Nanobody mutations against the UPF0336 protein SAV_4901

The nanobody covers a largely helical surface of SAV_4901, a UPF0336 protein from Streptomyces avermitilis. Aromatic and small nonpolar side chains lie among charged ones on these helices, and the site extends onto a loop and neighbouring strands.

Target sequence: MALDQSFVGRSYPPTDPYEVGREKIREFAEAVGDPNPVYTDPEAAKALGYADVIAPPTFVFAITFKAAGQVVQDPQLGLDYSRVVHGDQKFAYTRPVRAGDRLTVTSTIESIKSLAGNDVVDVRGEVHDEAGEHVVTAITKLVARAAEEG

Starting nanobody sequence: QVQLQESGGGLVQPGGSLRLSCAASGFGGGIIIMSWVRQAPGEGREWVSSIIWQAGATYYADSVKGRFTIARDNVKNTLYLLMDSLKSDDTAVYYCAKVDIDPDDLGIPAYWGQGTQVTVSS

Predicted complex (target, then binder):
Amino acid sequence: MALDQSFVGRSYPPTDPYEVGREKIREFAEAVGDPNPVYTDPEAAKALGYADVIAPPTFVFAITFKAAGQVVQDPQLGLDYSRVVHGDQKFAYTRPVRAGDRLTVTSTIESIKSLAGNDVVDVRGEVHDEAGEHVVTAITKLVARAAEEG
Amino acid sequence: QVQLQESGGGLVQPGGSLRLSCAASGFGGGIIIMSWVRQAPGEGREWVSSIIWQAGATYYADSVKGRFTIARDNVKNTLYLLMDSLKSDDTAVYYCAKVDIDPDDLGIPAYWGQGTQVTVSS
């Protein structure tokens, strides 16, 4: 049974604010192996016009993926899924994430499709700072495999 | 206990190809990103490529885009880097890295292999 198309456009409560710390940015940059000094040296970041160190582009995934979990867990949607299968990930930045940001994510179901027995849900995560300014839009494609695969 | 072990490096002529492997163990239940990072003699580290393990979504540095392919084998828990059209400036030690992001507290434990040498020389 295909998921209910009327859920397209459903928005979920904003996440609790996440405060972006310099140490977490450095930890992430080291973990992914990106030594760009803009992530670790505030003077290098300021020389490029940023108020403080910025995060690598994939950093925000940790909070946008957690927020997308609200869709997976929605009992009214009834997504039949034992684990999240991540089919695609896109980010469209207004500005980089920087140390000192306090970020919230509001998730909305962008589209629901049924394809080859799989349910495909695109979740749009809008990331705003504490001042309400947009930082990044994440599009997370979730694929739920149908139970009756032959 | 997480362990990462790279292999597949060697000496190759310009224009040649290599496949690097990173055998991984100790996978957790968090969000897993695996990366290839290289370091040329006397240089700092250079990020090469990443893959979001569960989704298979891939990301590449501009310097390798179109020439290198990151891939994974979920059964063998092995990360690969398929390198084509190799150039002398690809000469480096190539490291495999894994991060396992805890979605609840956003912990980012990271693990690194010992590296494998790639030398591109005529």

Every structure and outcome here comes from prediction, and no affinity has been measured. Residues are numbered sequentially along each chain, without an antibody numbering scheme. Each mutation is made in the current lead, the best nanobody so far, which at first is the starting design.

1. I108H puts histidine in place of a CDR3 isoleucine that rests against target K24, E27 and F28. Should I108H be considered a predicted gain-of-binding mutant? Result: No, it is predicted to lose binding, and I108 stays. The mutant has no reliable modelled placement on the target. A polar ring may be a poor partner for target F28 and the hydrocarbon stems of K24 and E27.

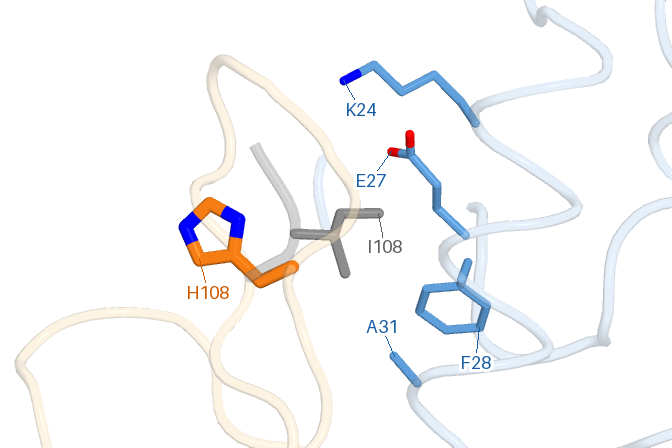
Binder I108H, with the old side chain in gray, the new one in orange, and target K24, E27, F28 and A31 in blue. Only one of the repeated predictions is pictured each time, with dashes for its possible hydrogen bonds; the text follows the consensus of the predictions, so the two can differ.

2. Y59L swaps a CDR2 tyrosine, which only grazes target Q89, for leucine. In terms of predicted binding, is this an improvement or a regression over the current lead? Result: A regression, so Y59 is retained. The modelled complex becomes uncertain, and the tyrosine's faint contact does not explain the loss.

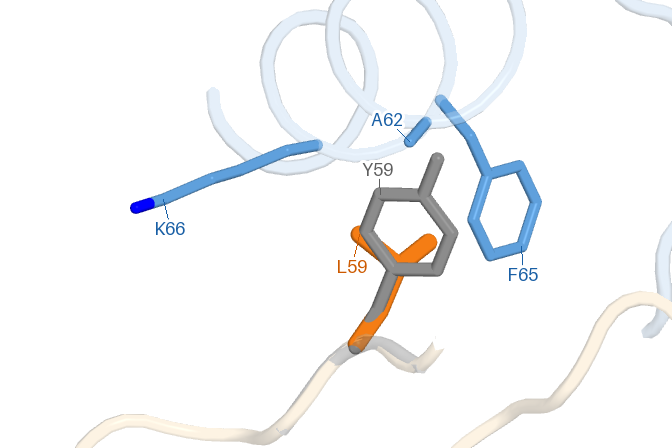
Binder Y59L with target A62, F65 and K66, the earlier binder overlaid on the new pose.

3. I33L replaces a CDR1 isoleucine lying against target F28 with its isomer, leucine. Is the mutant expected to bind less or more avidly than the current lead? Result: Less avidly, by prediction, and the lead is unchanged. No dependable binding geometry emerges. Since size and hydrophobicity hardly change, the fit beside F28 probably depends on where the side chain branches.

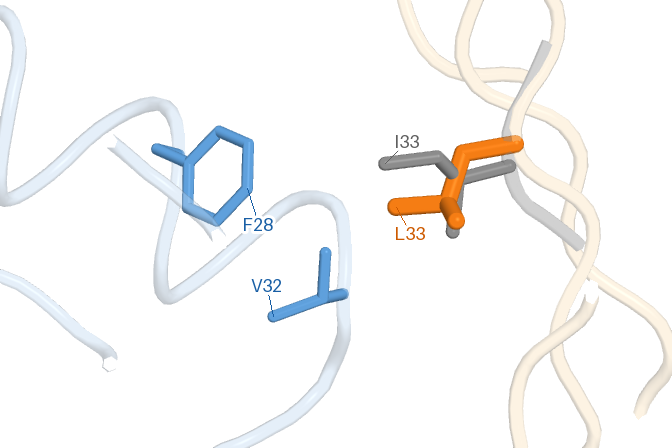
Binder I33L with target F28 and V32.

4. S35M introduces a long, nonpolar methionine at a CDR1 serine in marginal contact with target V32. Should S35M count as a computed gain in binding? Result: No, predicted binding is neutral, and S35 stays. The mutant's position on the target is uncertain, so its contacts cannot explain the tie.

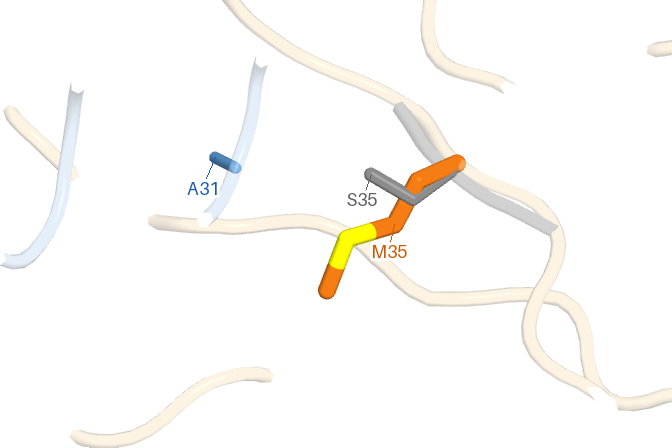
Binder S35M with target A31, the earlier binder superimposed on the new pose.

5. L106F changes a CDR3 leucine that touches target Y18 and hydrogen bonds through its backbone to target K24. For modelled binding, is phenylalanine an improvement or a regression? Result: A predicted improvement, and this mutant becomes the current lead. F106 keeps both interactions and adds packing against target K24, F59 and A62. The broad ring likely fills a partly aromatic recess more fully than leucine does.

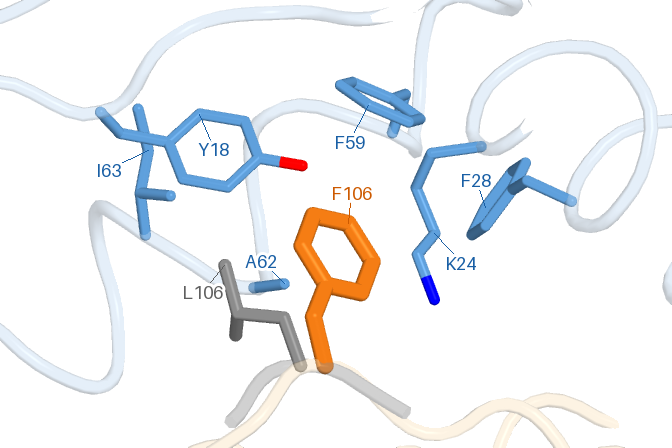
Binder L106F with target Y18, K24, F28, F59, A62 and I63.

6. Q54N shortens a CDR2 glutamine that just brushes target H86. Is the mutant predicted to bind less or more avidly than the current lead? Result: About equally avidly in the model, so it is not adopted. N54 settles against H86, while binder A55 loses its contact there. Binder I52 and Y59 also pick up target T58 and P57, respectively. These exchanges appear to bring little net benefit.

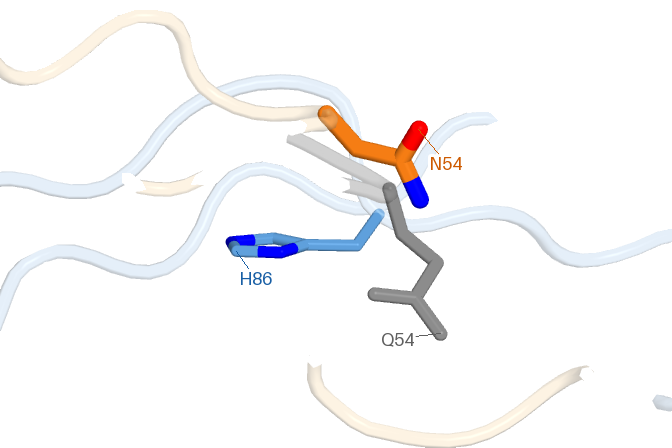
Binder Q54N with target H86.

7. A110V enlarges a CDR3 alanine that sits against target A31. Should A110V be considered a predicted gain-of-binding mutant? Result: No, the predicted loss is large, and A110 remains. The complex is no longer modelled with confidence. Valine branches right beside the backbone, which may put bulk where it cannot turn away from the target helix.

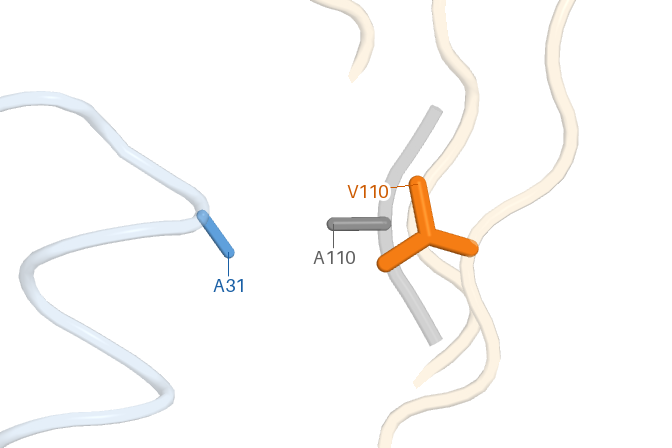
Binder A110V with target A31.

8. A110W puts tryptophan in place of the same alanine facing target A31. In computed binding, is this an improvement or a regression? Result: Neither; it is predicted to perform on par, and the lead stands. W110 still meets A31, but the nanobody shifts. Binder I31 gains target A62, and binder I33 gains target A31 and V32. Binder S35 loses its hydrogen bond to the V32 backbone, and framework V37 and W47 leave target G33 and D34. Unlike valine, the ring seems to be accommodated by trading one set of contacts for another.

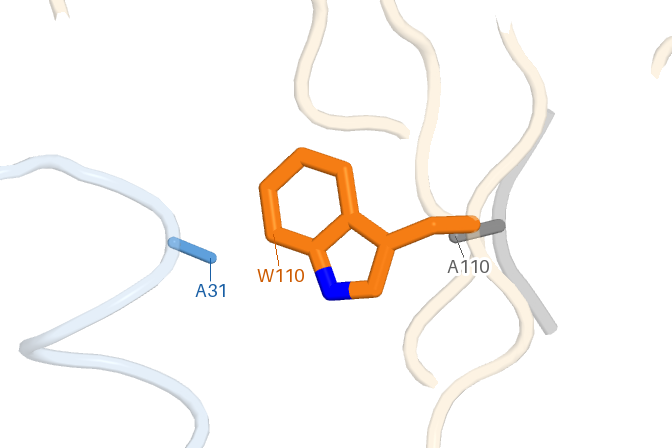
Binder A110W with target A31, the earlier binder overlaid on the new pose.

9. Y59T places a small, polar threonine at the CDR2 tyrosine, which in the current lead leans on target T58. Is the mutant expected to bind less or more avidly? Result: About equally avidly, by prediction, and Y59 is kept. T59 touches target P57 instead. Binder I31 gains target A62, binder I52 trades target Q89 for T58 and F91, and binder A55 loses target H86. The aromatic ring thus seems dispensable, though why threonine is tolerated and leucine is not remains unclear.

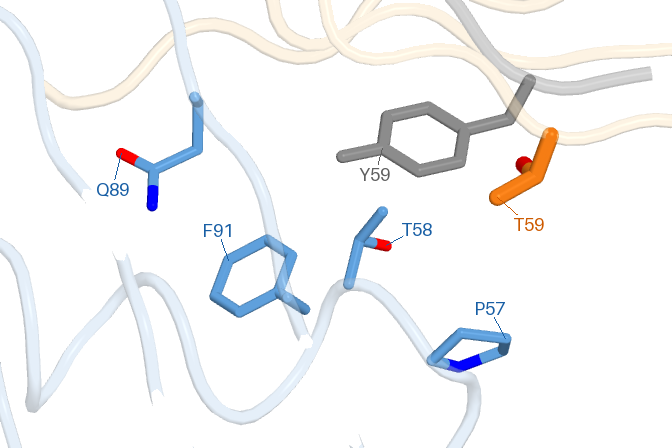
Binder Y59T with target P57, T58, Q89 and F91.

10. I101F substitutes phenylalanine for a CDR3 isoleucine in contact with target F28. Should I101F count as a modelled gain in binding? Result: No, predicted binding falls sharply, and the mutation is dropped. The nanobody finds no convincing placement. The space beside F28 may accept a compact aliphatic group but not a larger, rigid ring.

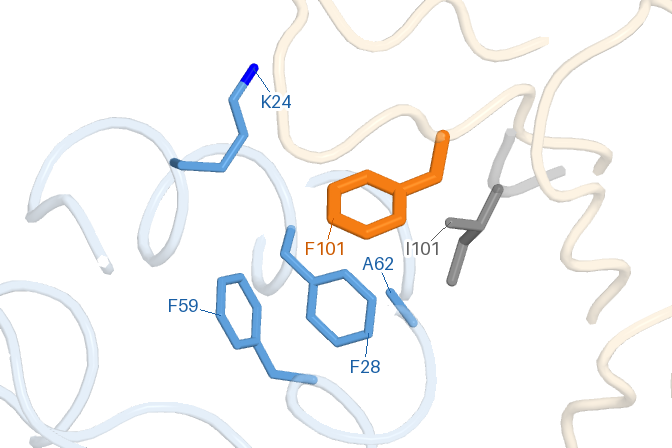
Binder I101F with target K24, F28, F59 and A62.

11. I108E brings glutamate to the CDR3 position where isoleucine touches target K24, E27 and F28. In terms of predicted binding, is this an improvement or a regression? Result: A regression, leaving the lead as it is. The modelled arrangement is unreliable. Glutamate could in principle pair with K24, but repulsion from E27 and the cost of burying a charge against F28 plausibly outweigh that.

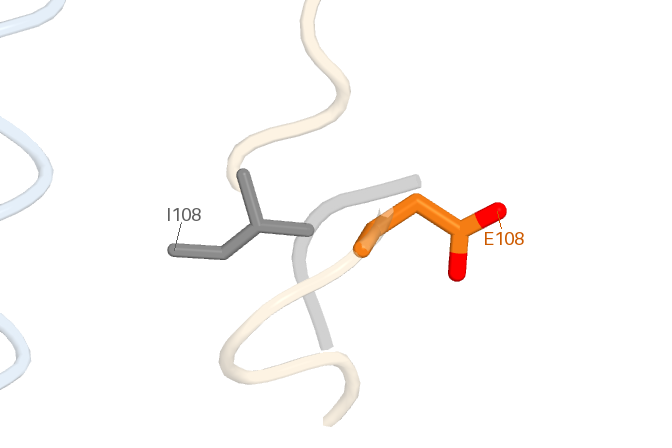
Binder I108E, with the earlier binder superimposed on the new pose and no target residues drawn.

12. A55L extends a CDR2 alanine that lies against target strand residues H86 and D88. Is the mutant computed to bind less or more avidly than the current lead? Result: Less avidly in the model, so A55 stays. L55 touches target F61, H86 and Q89 and makes a backbone hydrogen bond to H86. Binder I31 and I33 gain target A62 and V32, respectively, and binder W47 replaces S35 in hydrogen bonding to the V32 backbone. However, position 55 loses D88, and framework V37 and W47 lose their packing against target G33 and D34. Making room for leucine may cost more across the interface than it adds locally.

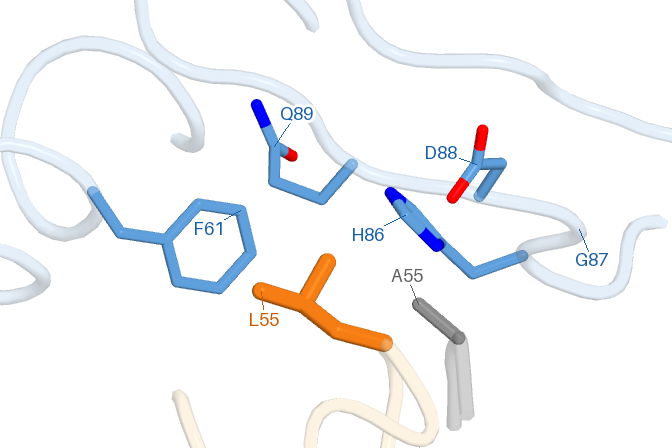
Binder A55L with target F61, H86, G87, D88 and Q89.

13. A55Q replaces the same alanine, next to target H86 and D88, with glutamine. Should A55Q be considered a predicted gain-of-binding mutant? Result: No, it is predicted to lose a great deal of binding and is set aside. Its contacts are too uncertain to interpret. Taken with leucine, it suggests limited room beside the strand, with perhaps an extra penalty for burying an amide.

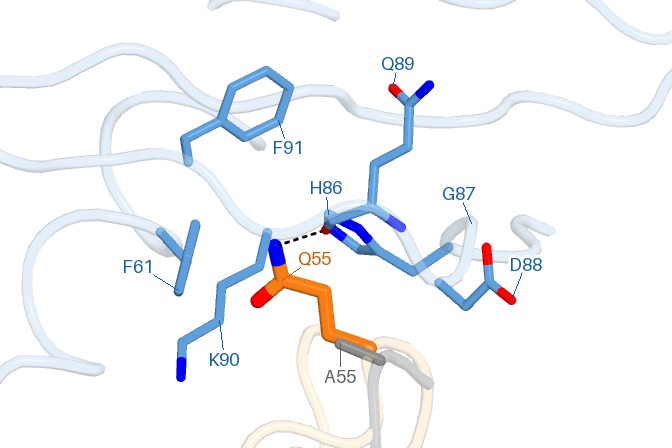
Binder A55Q with target F61 and H86 through F91, the earlier binder overlaid on the new pose.

14. I52H puts histidine at a CDR2 isoleucine that contacts target F61 and Q89. For computed binding, is this an improvement or a regression? Result: A large predicted regression, and I52 is retained. No well-defined complex emerges. The flat, polar ring probably cannot reproduce the hydrophobic fit of isoleucine against F61.

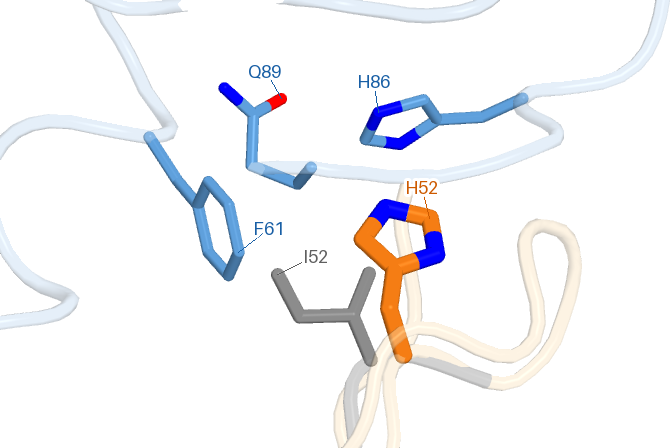
Binder I52H with target F61, H86 and Q89.

15. I108L moves the branch point of the CDR3 side chain that meets target K24, E27 and F28. Is the mutant expected to bind less or more avidly than the current lead? Result: Far more avidly, by prediction, and I108L joins L106F in the lead. L108 keeps E27 and F28 but gives up K24, while binder F106 now reaches F28 as well. Leucine preserves the nonpolar character that histidine and glutamate lack, and its shape may let the two CDR3 residues fit together around F28. These modest contact changes only partly account for so large a gain.

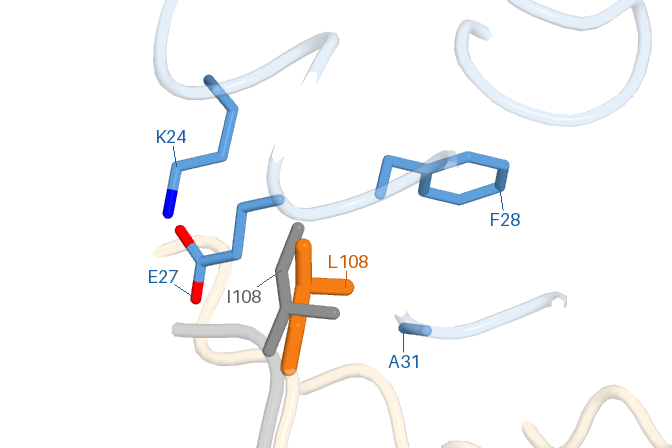
Binder I108L with target K24, E27, F28 and A31.

16. I31W installs tryptophan at a CDR1 isoleucine that rests on target F61 and F65. In modelled binding, is this an improvement or a regression? Result: A predicted regression, so I31 stays. W31 touches the same phenylalanines and binder I33 gains target V32, but binder F106 loses target F28. The larger ring finds no new packing partner and may disturb how the nanobody sits.

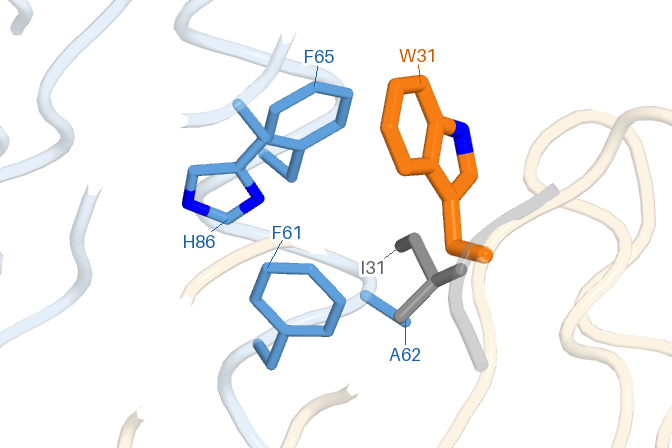
Binder I31W with target F61, A62, F65 and H86.

17. S50L exchanges a CDR2 serine, only just within reach of target V32, for leucine. Is the mutant predicted to bind less or more avidly than the current lead? Result: More avidly in the model, and S50L is carried forward. L50 makes only glancing contact with target V32 and T58, and binder F106 loses target F28, so the contacts do not readily explain the gain. Leucine may help fill a gap between the two proteins.

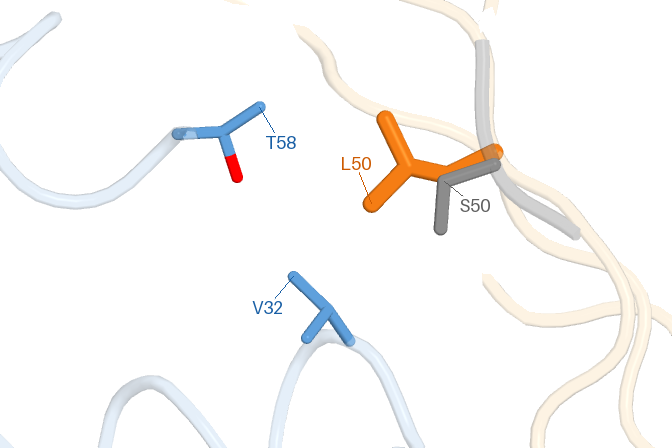
Binder S50L with target V32 and T58.

The best design overall combines S50L, L106F and I108L. It is predicted to bind far better than the starting nanobody, and its interface is modelled with confidence.

Final nanobody sequence: QVQLQESGGGLVQPGGSLRLSCAASGFGGGIIIMSWVRQAPGEGREWVSLIIWQAGATYYADSVKGRFTIARDNVKNTLYLLMDSLKSDDTAVYYCAKVDIDPDDFGLPAYWGQGTQVTVSS

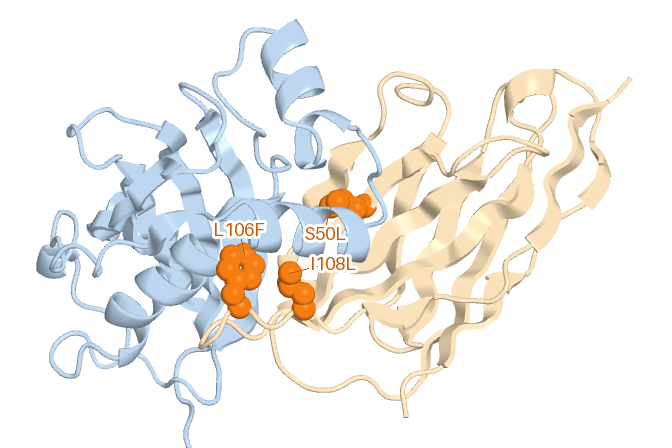
The whole final complex, with the target in pale blue, the binder in pale orange and the side chains changed by S50L, L106F and I108L as orange spheres.

Against this target, the predictions favor nonpolar side chains of closely matched shape. In CDR3, they favor phenylalanine at 106, facing target Y18, K24, F59 and A62, and leucine at 108, facing target E27 and F28. Leucine is also preferred to serine at binder position 50. Isoleucine remains the best residue tried at binder 31 and 52, near target F61, and at 33, against target F28. The same holds at 101, although it is not among the final model's main contacts.

Around this core, the models support keeping alanine at binder 55, by target H86 and D88, and at 110, by target A31, where tryptophan only breaks even. The best design also retains the hydrogen bond from binder S35 to the target V32 backbone, and the packing of framework V37, W47 and W112 against the target loop at G33 and D34.

The predictions disfavor histidine at binder 52 or 108, glutamate at 108, longer side chains at 55, valine at 110, leucine at 33 or 59, and the aromatic replacements tried at 31 and 101. Hydrophobicity alone is therefore a poor guide: the same change from isoleucine to leucine lowers predicted binding at 33 and greatly raises it at 108.